Interviewer: The target is a HAD family hydrolase: MIIFDLDDTLFPRLPDNYTDEDLHILQLFPTARSLLEYPDNLKKVLVTKGDPEFQMAKINILNISHLFEAIFVCSADEEKKECFRSISENFPDDEIWVFGDRIDSEIRYGNELGLKTIHLRQGKYKHLKARNTVEIPAYEIIVFSDIWKVLGLQTL

The starting minibinder is: MKIYFELNMNAKENGEDSEEYFRKMADLFVELLKARSEEEVEKVIERFKKEVPDFDDDSFEVYID

Designer: All structures and outcomes here are model predictions, untested by experiment.

Interviewer: Could changing the binder's phenylalanine 5 to glutamine, leucine 7 to tryptophan, alanine 26 to histidine and phenylalanine 29 to lysine cost it some grip?

Designer: Yes, the predicted grip loosens, and the start remains our baseline. No reliable bound arrangement emerges. Phe29 sits against the target's Val45, Ala70, Ile71, Phe72 and Cys83, a greasy patch that probably suits lysine poorly, though the substitutions can't be separated.

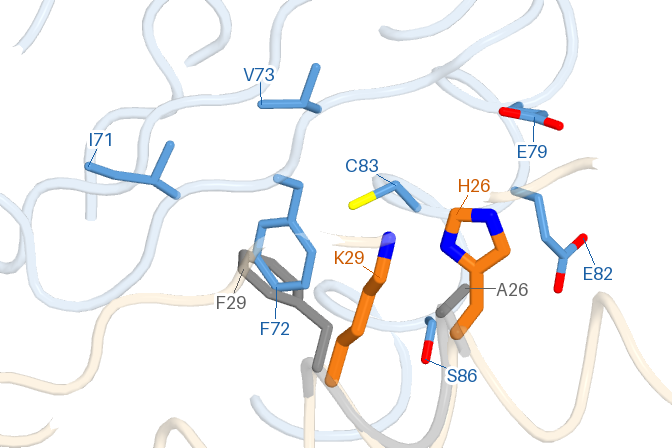
Phenylalanine 29 to lysine and alanine 26 to histidine near target Phe72, Glu82 and Cys83, with old side chains gray, new ones orange and target residues blue. Each close-up shows one of several predicted models, with close polar atoms joined by dashes; the discussion ignores those that don't recur across predictions.

Interviewer: Is methionine 9 to histidine with phenylalanine 29 to isoleucine likely to gain or lose affinity?

Designer: Likely neither, so the baseline stays. Helix residue Ile29 reaches only target Phe72. In the loop, His9 trades contacts with target Phe72 and Val73 for a hydrogen bond to Ser75 and contact with Glu79, perhaps compensating.

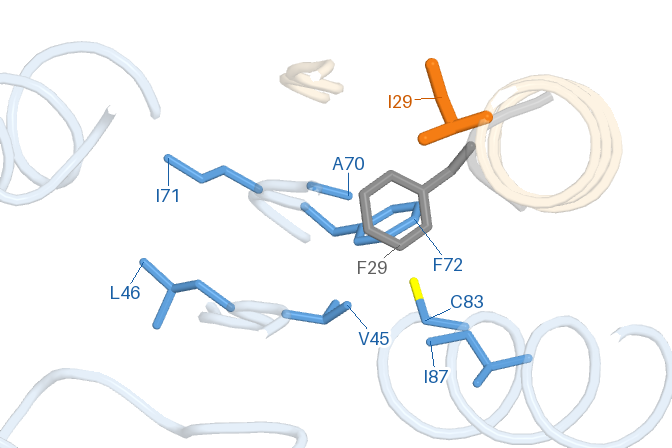
Phenylalanine 29 to isoleucine, with target Val45, Phe72 and Cys83.

Interviewer: Is lysine 2 to arginine with leucine 7 to serine bad news for binding?

Designer: No, predicted binding rises greatly, making this the baseline. The binder shifts, and its first strand realigns: Ile3 forms backbone hydrogen bonds with target Glu69 and Ile71, and Phe5 with Ile71 and Val73. Ser7 keeps leucine's contacts with target Phe72 and Val73 and adds a hydrogen bond to Glu79. Arg2 rests against target His66, which lysine only grazed. Either substitution could drive the gain.

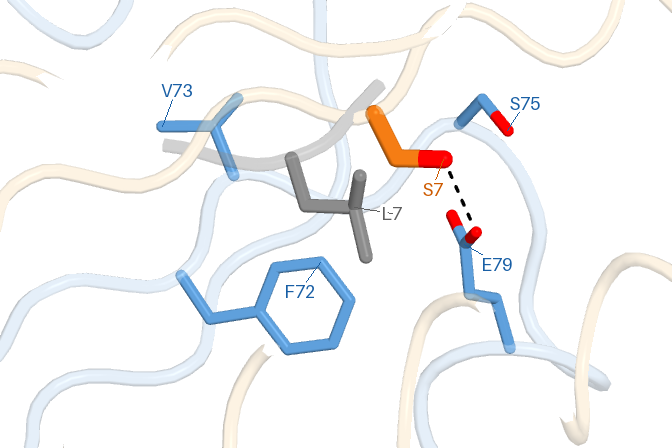
Leucine 7 to serine near target Phe72, Val73 and Glu79, with the old binder overlaid on the new pose.

Interviewer: Is phenylalanine 5 to leucine with aspartate 27 to proline an upgrade?

Designer: No, it's a large predicted downgrade, with no dependable placement of the binder. The baseline's Phe5 lies against target Phe72, while Asp27 forms a salt bridge with target Arg85 and a hydrogen bond with Ser86. Proline can make neither bond and may distort the helix.

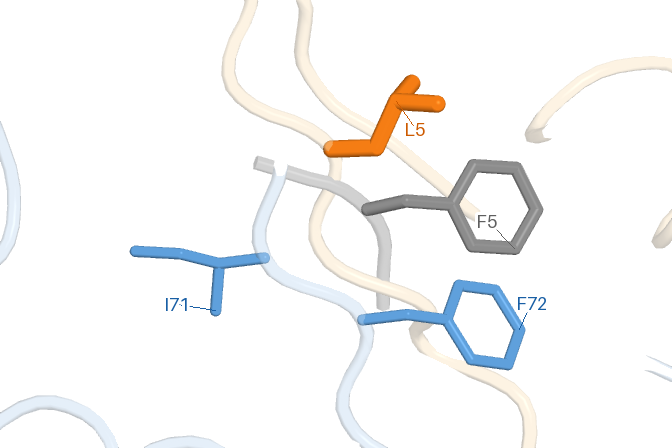
Phenylalanine 5 to leucine beside target Ile71 and Phe72.

Interviewer: How would you classify binding with glutamate 6 to valine and phenylalanine 55 to tyrosine?

Designer: Increased, in the prediction, and both carry forward. Val6 keeps the contact with target Pro52 and adds Val73, while the binder's Tyr4 gains a hydrogen bond to target Ser65. Valine favors strands and suits nonpolar neighbors, so it is the likelier contributor. Loop position 55 has no lasting target contact either way.

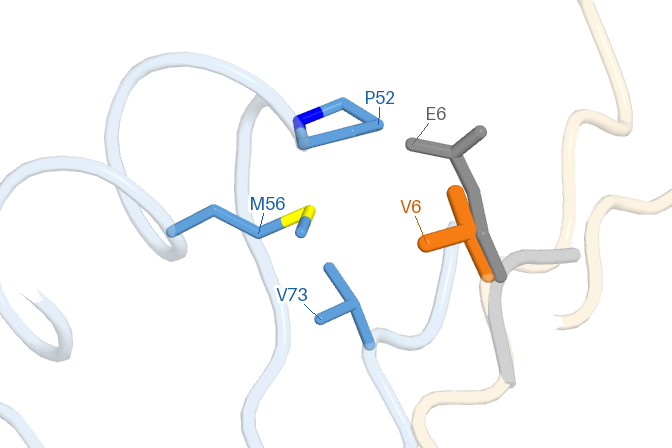
Glutamate 6 to valine among target Pro52, Met56 and Val73.

Interviewer: Could serine 7 to lysine with lysine 34 to isoleucine cost some grip?

Designer: Yes, the modelled grip loosens, and we keep the baseline. Lys7 loses serine's hydrogen bonds to target Val73 and Glu79, perhaps because it is too long to fit there. On the helix, Ile34 still meets target Phe91 but cannot keep lysine's hydrogen bond to Asn90.

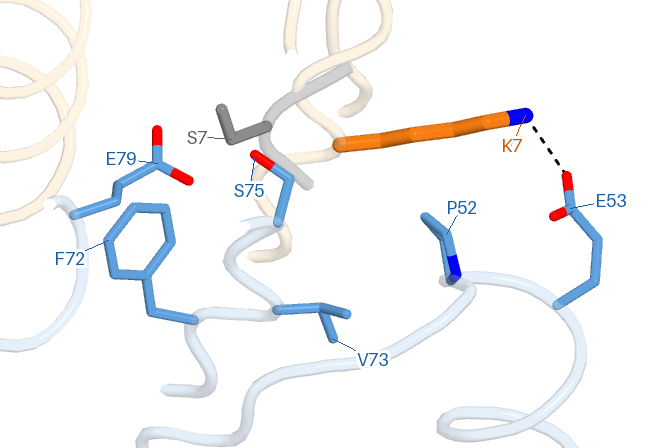
Serine 7 to lysine near target Pro52, Val73 and Glu79.

Interviewer: Would arginine 23 to serine with phenylalanine 29 to valine gain or lose affinity?

Designer: It is likely to lose a lot. Helix residue Ser23 replaces a contact with target Glu82 by hydrogen bonds to Glu82 and Arg85, but Val29 retains only Phe72 from the greasy patch. Underfilling may hurt, although isoleucine lost the same contacts in an earlier design that held level.

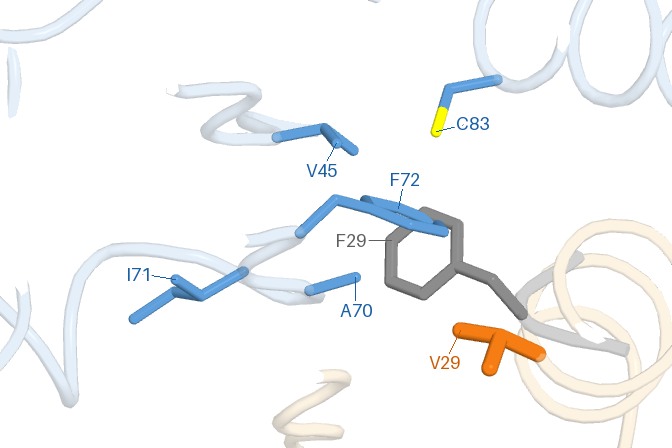
Phenylalanine 29 to valine, with target Val45, Ala70, Ile71, Phe72 and Cys83.

Interviewer: Is phenylalanine 5 to leucine with serine 7 to glycine bad news?

Designer: Yes, predicted binding suffers badly. Leu5 preserves phenylalanine's contacts. Gly7 keeps the backbone bond to target Val73 but loses Phe72 and the hydrogen bond to Glu79. That loss, along with glycine's flexibility, plausibly weakens the strand, though leucine may contribute too.

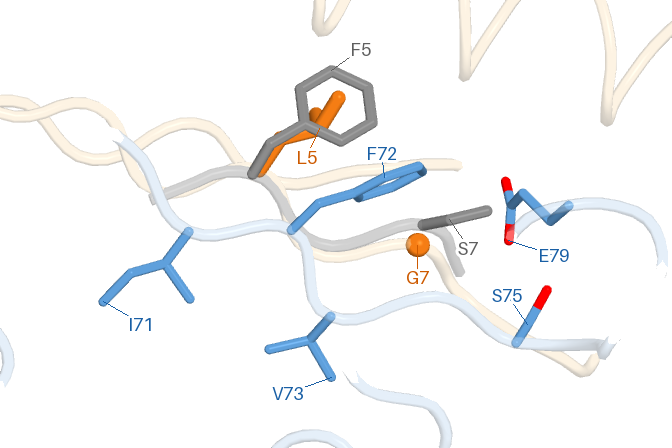
Phenylalanine 5 to leucine and serine 7 to glycine along target Ile71, Phe72, Val73 and Glu79.

Interviewer: Does arginine 2 to histidine with methionine 25 to arginine improve on the baseline?

Designer: No, it's a steep computed downgrade. His2 keeps arginine's contacts with target His66. Helix residue Arg25 forms a salt bridge with target Glu79, which methionine only brushed, but Ser7 loses its bond to that glutamate. The binder's Arg23 gains a salt bridge to target Glu82, while its Glu19 comes unfavorably close. The new bridges may not repay those disruptions.

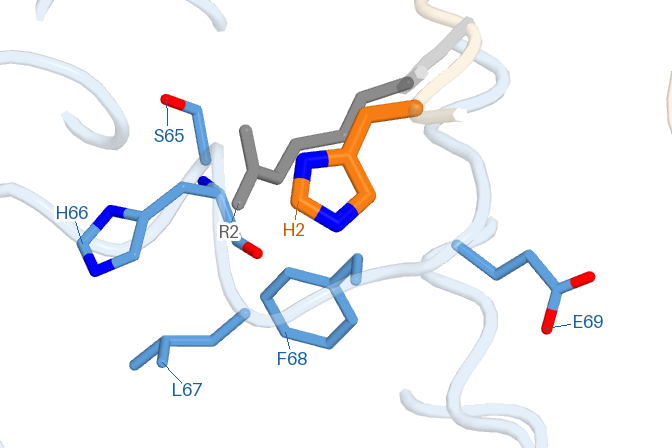
Arginine 2 to histidine near target Ser65, His66 and Phe68.

Interviewer: How do you classify phenylalanine 5 to glutamate with tyrosine 63 to tryptophan?

Designer: Predicted binding is sharply decreased. Glu5 loses the backbone bonds to target Ile71 and Val73 and the contact with Phe72, and neighboring Tyr4 and Val6 lose contacts too. A charge probably fits this nonpolar stretch poorly. Position 63, on the second strand, has no persistent target contact in either design.

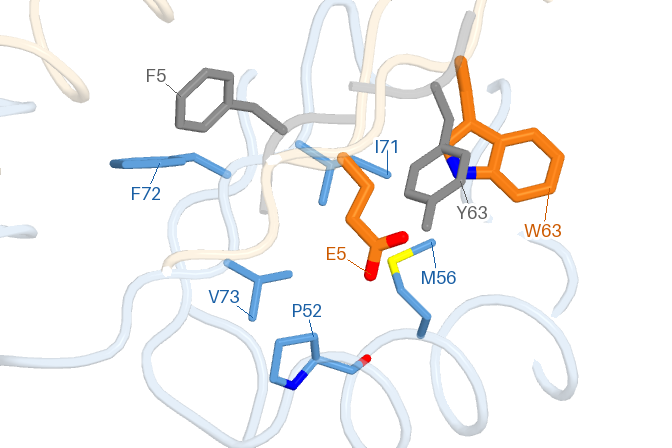
Phenylalanine 5 to glutamate and tyrosine 63 to tryptophan, with target Met56, Ile71, Phe72 and Val73.

Interviewer: Could alanine 26 to lysine with aspartate 27 to isoleucine loosen the grip?

Designer: Yes, the predicted grip loosens greatly, and the binder's position becomes uncertain. Ala26 nestles against target Glu82 and Cys83, where lysine may lack room. Isoleucine cannot replace aspartate's bonds to target Arg85 and Ser86.

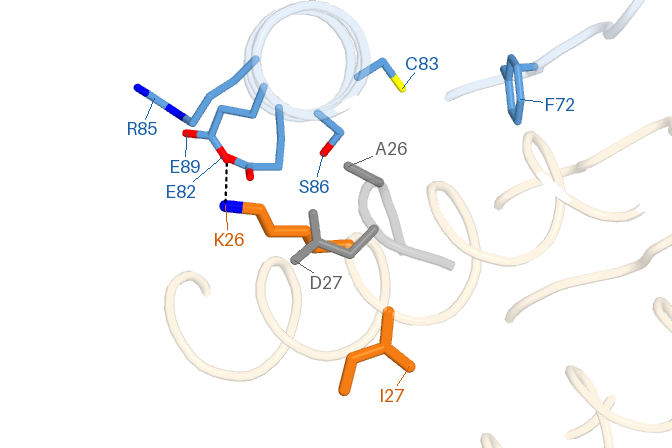
Alanine 26 to lysine and aspartate 27 to isoleucine facing target Glu82, Cys83, Arg85 and Ser86.

Interviewer: Which way does affinity go with tyrosine 4 to asparagine and phenylalanine 29 to serine?

Designer: It is likely to fall a long way. Tyr4 touches target Met56, Ser65 and Ile71, whereas Asn4 finds no stable partner. Ser29 retains only target Phe72. Replacing both rings with small polar groups probably leaves too little nonpolar surface buried.

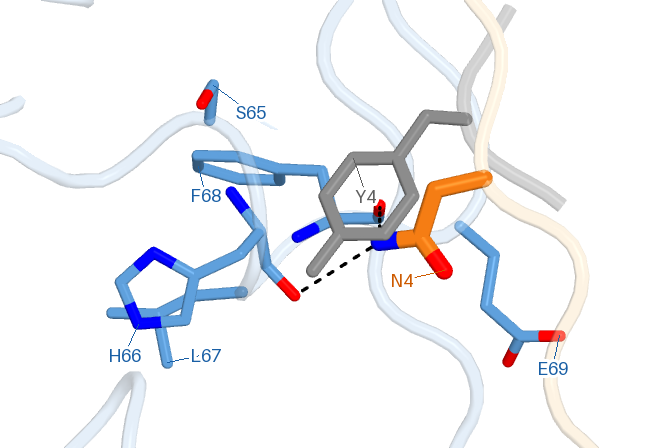
Tyrosine 4 to asparagine near target Ser65 and His66, with the old binder overlaid on the new pose.

Interviewer: What about phenylalanine 5 to leucine, phenylalanine 22 to histidine, aspartate 27 to glutamine and phenylalanine 29 to tyrosine: bad news?

Designer: Yes, modelled binding suffers heavily. Leu5 keeps its contacts. His22 and Tyr29 each hydrogen-bond to target Glu79, but His22 gives up Ala76 and Glu82, and Tyr29 gives up Val45, Ala70 and Ile71. Gln27 loses the bridge to target Arg85. The new polar bonds apparently cannot offset these losses.

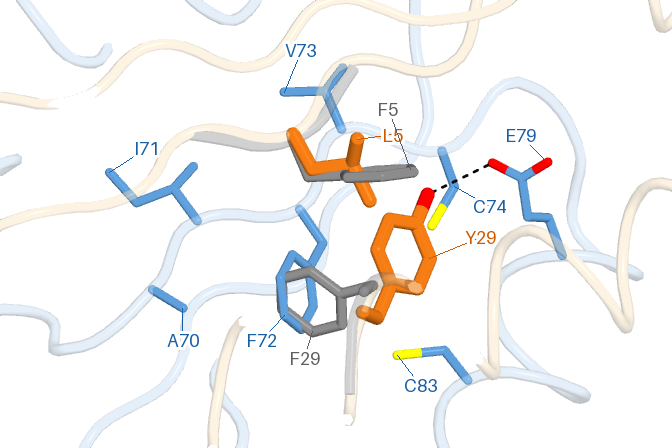
Phenylalanine 29 to tyrosine and phenylalanine 5 to leucine around target Ile71, Phe72, Glu79 and Cys83.

Interviewer: Is valine 30 to isoleucine with lysine 34 to arginine an upgrade?

Designer: No, it's a predicted downgrade. Ile30 touches target Ser86, Ile87 and Asn90, just as valine does. Arg34 only skims target Asn90 and Phe91, losing lysine's hydrogen bond, so positive charge alone seems insufficient. The binder's Arg2 and Ile3 also lose bonds to the target backbone.

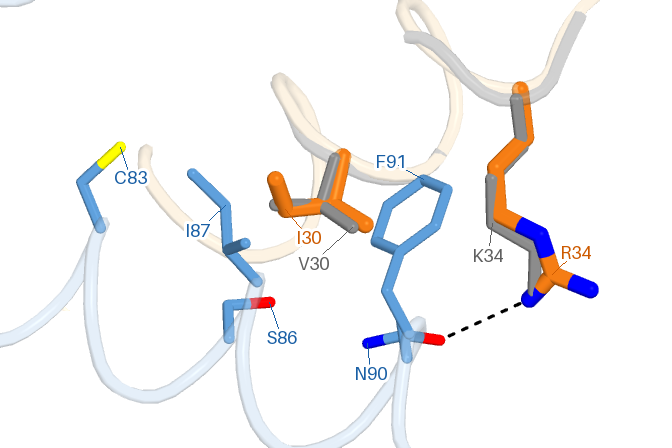
Valine 30 to isoleucine and lysine 34 to arginine beside target Ser86, Ile87, Asn90 and Phe91.

Interviewer: How would you classify methionine 9 to alanine, glutamate 13 to proline, tyrosine 21 to phenylalanine and glutamate 61 to glutamine?

Designer: Predicted binding is increased, and this becomes the baseline. The backbone of Ala9 hydrogen-bonds to target Ser75, which methionine only grazed. Phe21 brushes target Glu79 as tyrosine did, and positions 13 and 61 stay out of steady contact. The new bond may help, but no substitution is isolated.

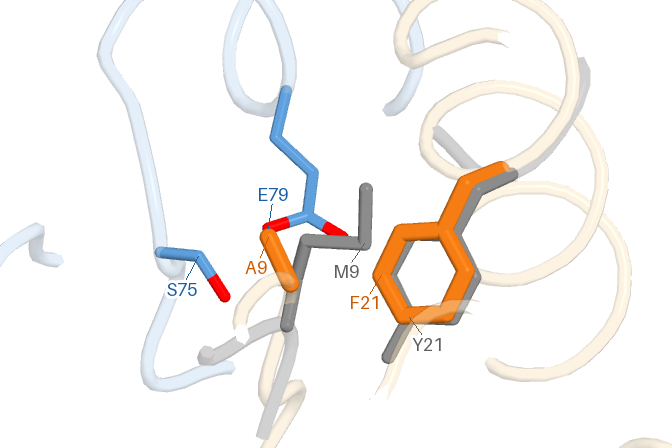
Methionine 9 to alanine and tyrosine 21 to phenylalanine near target Ser75 and Glu79.

Interviewer: Could phenylalanine 5 to serine with lysine 34 to glutamate cost some grip?

Designer: Yes, the computed grip loosens, so the baseline stands. Ser5 keeps the backbone pairing but loses target Phe72. Glu34 retains target Phe91 but loses Asn90. Both losses could matter.

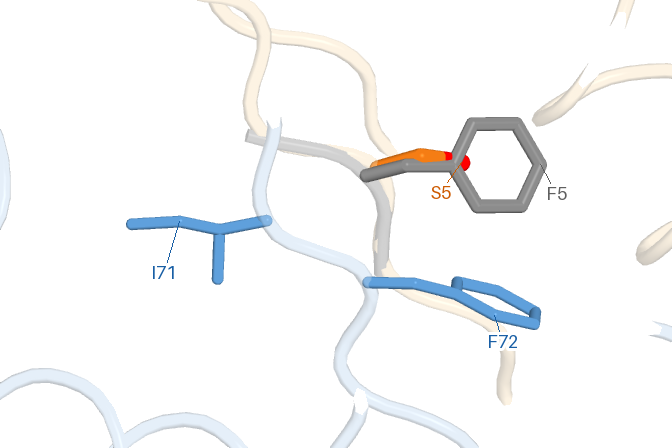
Phenylalanine 5 to serine beside target Ile71 and Phe72.

Interviewer: Which design comes out best overall?

Designer: The current baseline, predicted to bind far better than the start, with a confidently modelled interface. It carries Arg2, Val6, Ser7, Ala9, Pro13, Phe21, Tyr55 and Gln61: MRIYFVSNANAKPNGEDSEEFFRKMADLFVELLKARSEEEVEKVIERFKKEVPDYDDDSFQVYID

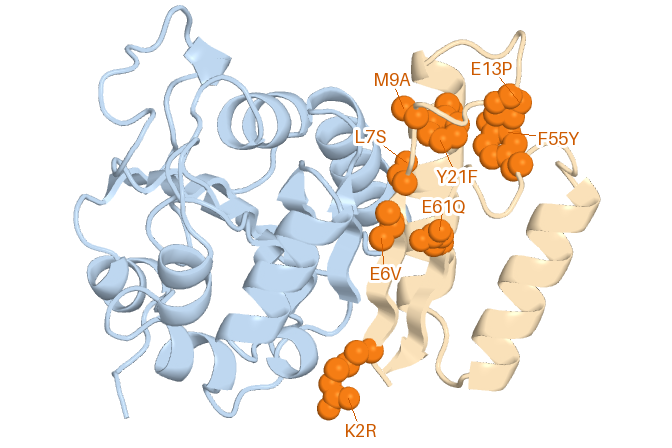
The final complex, with the target pale blue, the binder pale orange and side chains differing from the start as orange spheres.

Interviewer: What does this target want from a binder?

Designer: The predictions favor a strand paired with the target's Ile71 to Val73 backbone. On the binder, that strand carries Arg2 by target His66, aromatic Tyr4 against Met56 and Ile71, Phe5 against Phe72, nonpolar Val6 by Pro52, and small, polar Ser7 bonding to Glu79. Loop residue Ala9 reaches target Ser75.

On the binder's helix, they favor Phe22 along target Ala76 to Glu82, small Ala26 by Cys83, acidic Asp27 opposite Arg85, and Phe29 filling the greasy patch. Nonpolar Val30 and Leu33 cover target Ile87 and Phe91, and Lys34 bonds to Asn90.

They disfavor replacing Phe5, enlarging Ala26, putting polar groups at position 29, or giving up the bonds of Ser7, Asp27 and Lys34, even when new ones form elsewhere. Because the substitutions come in groups, each single-position preference remains an inference.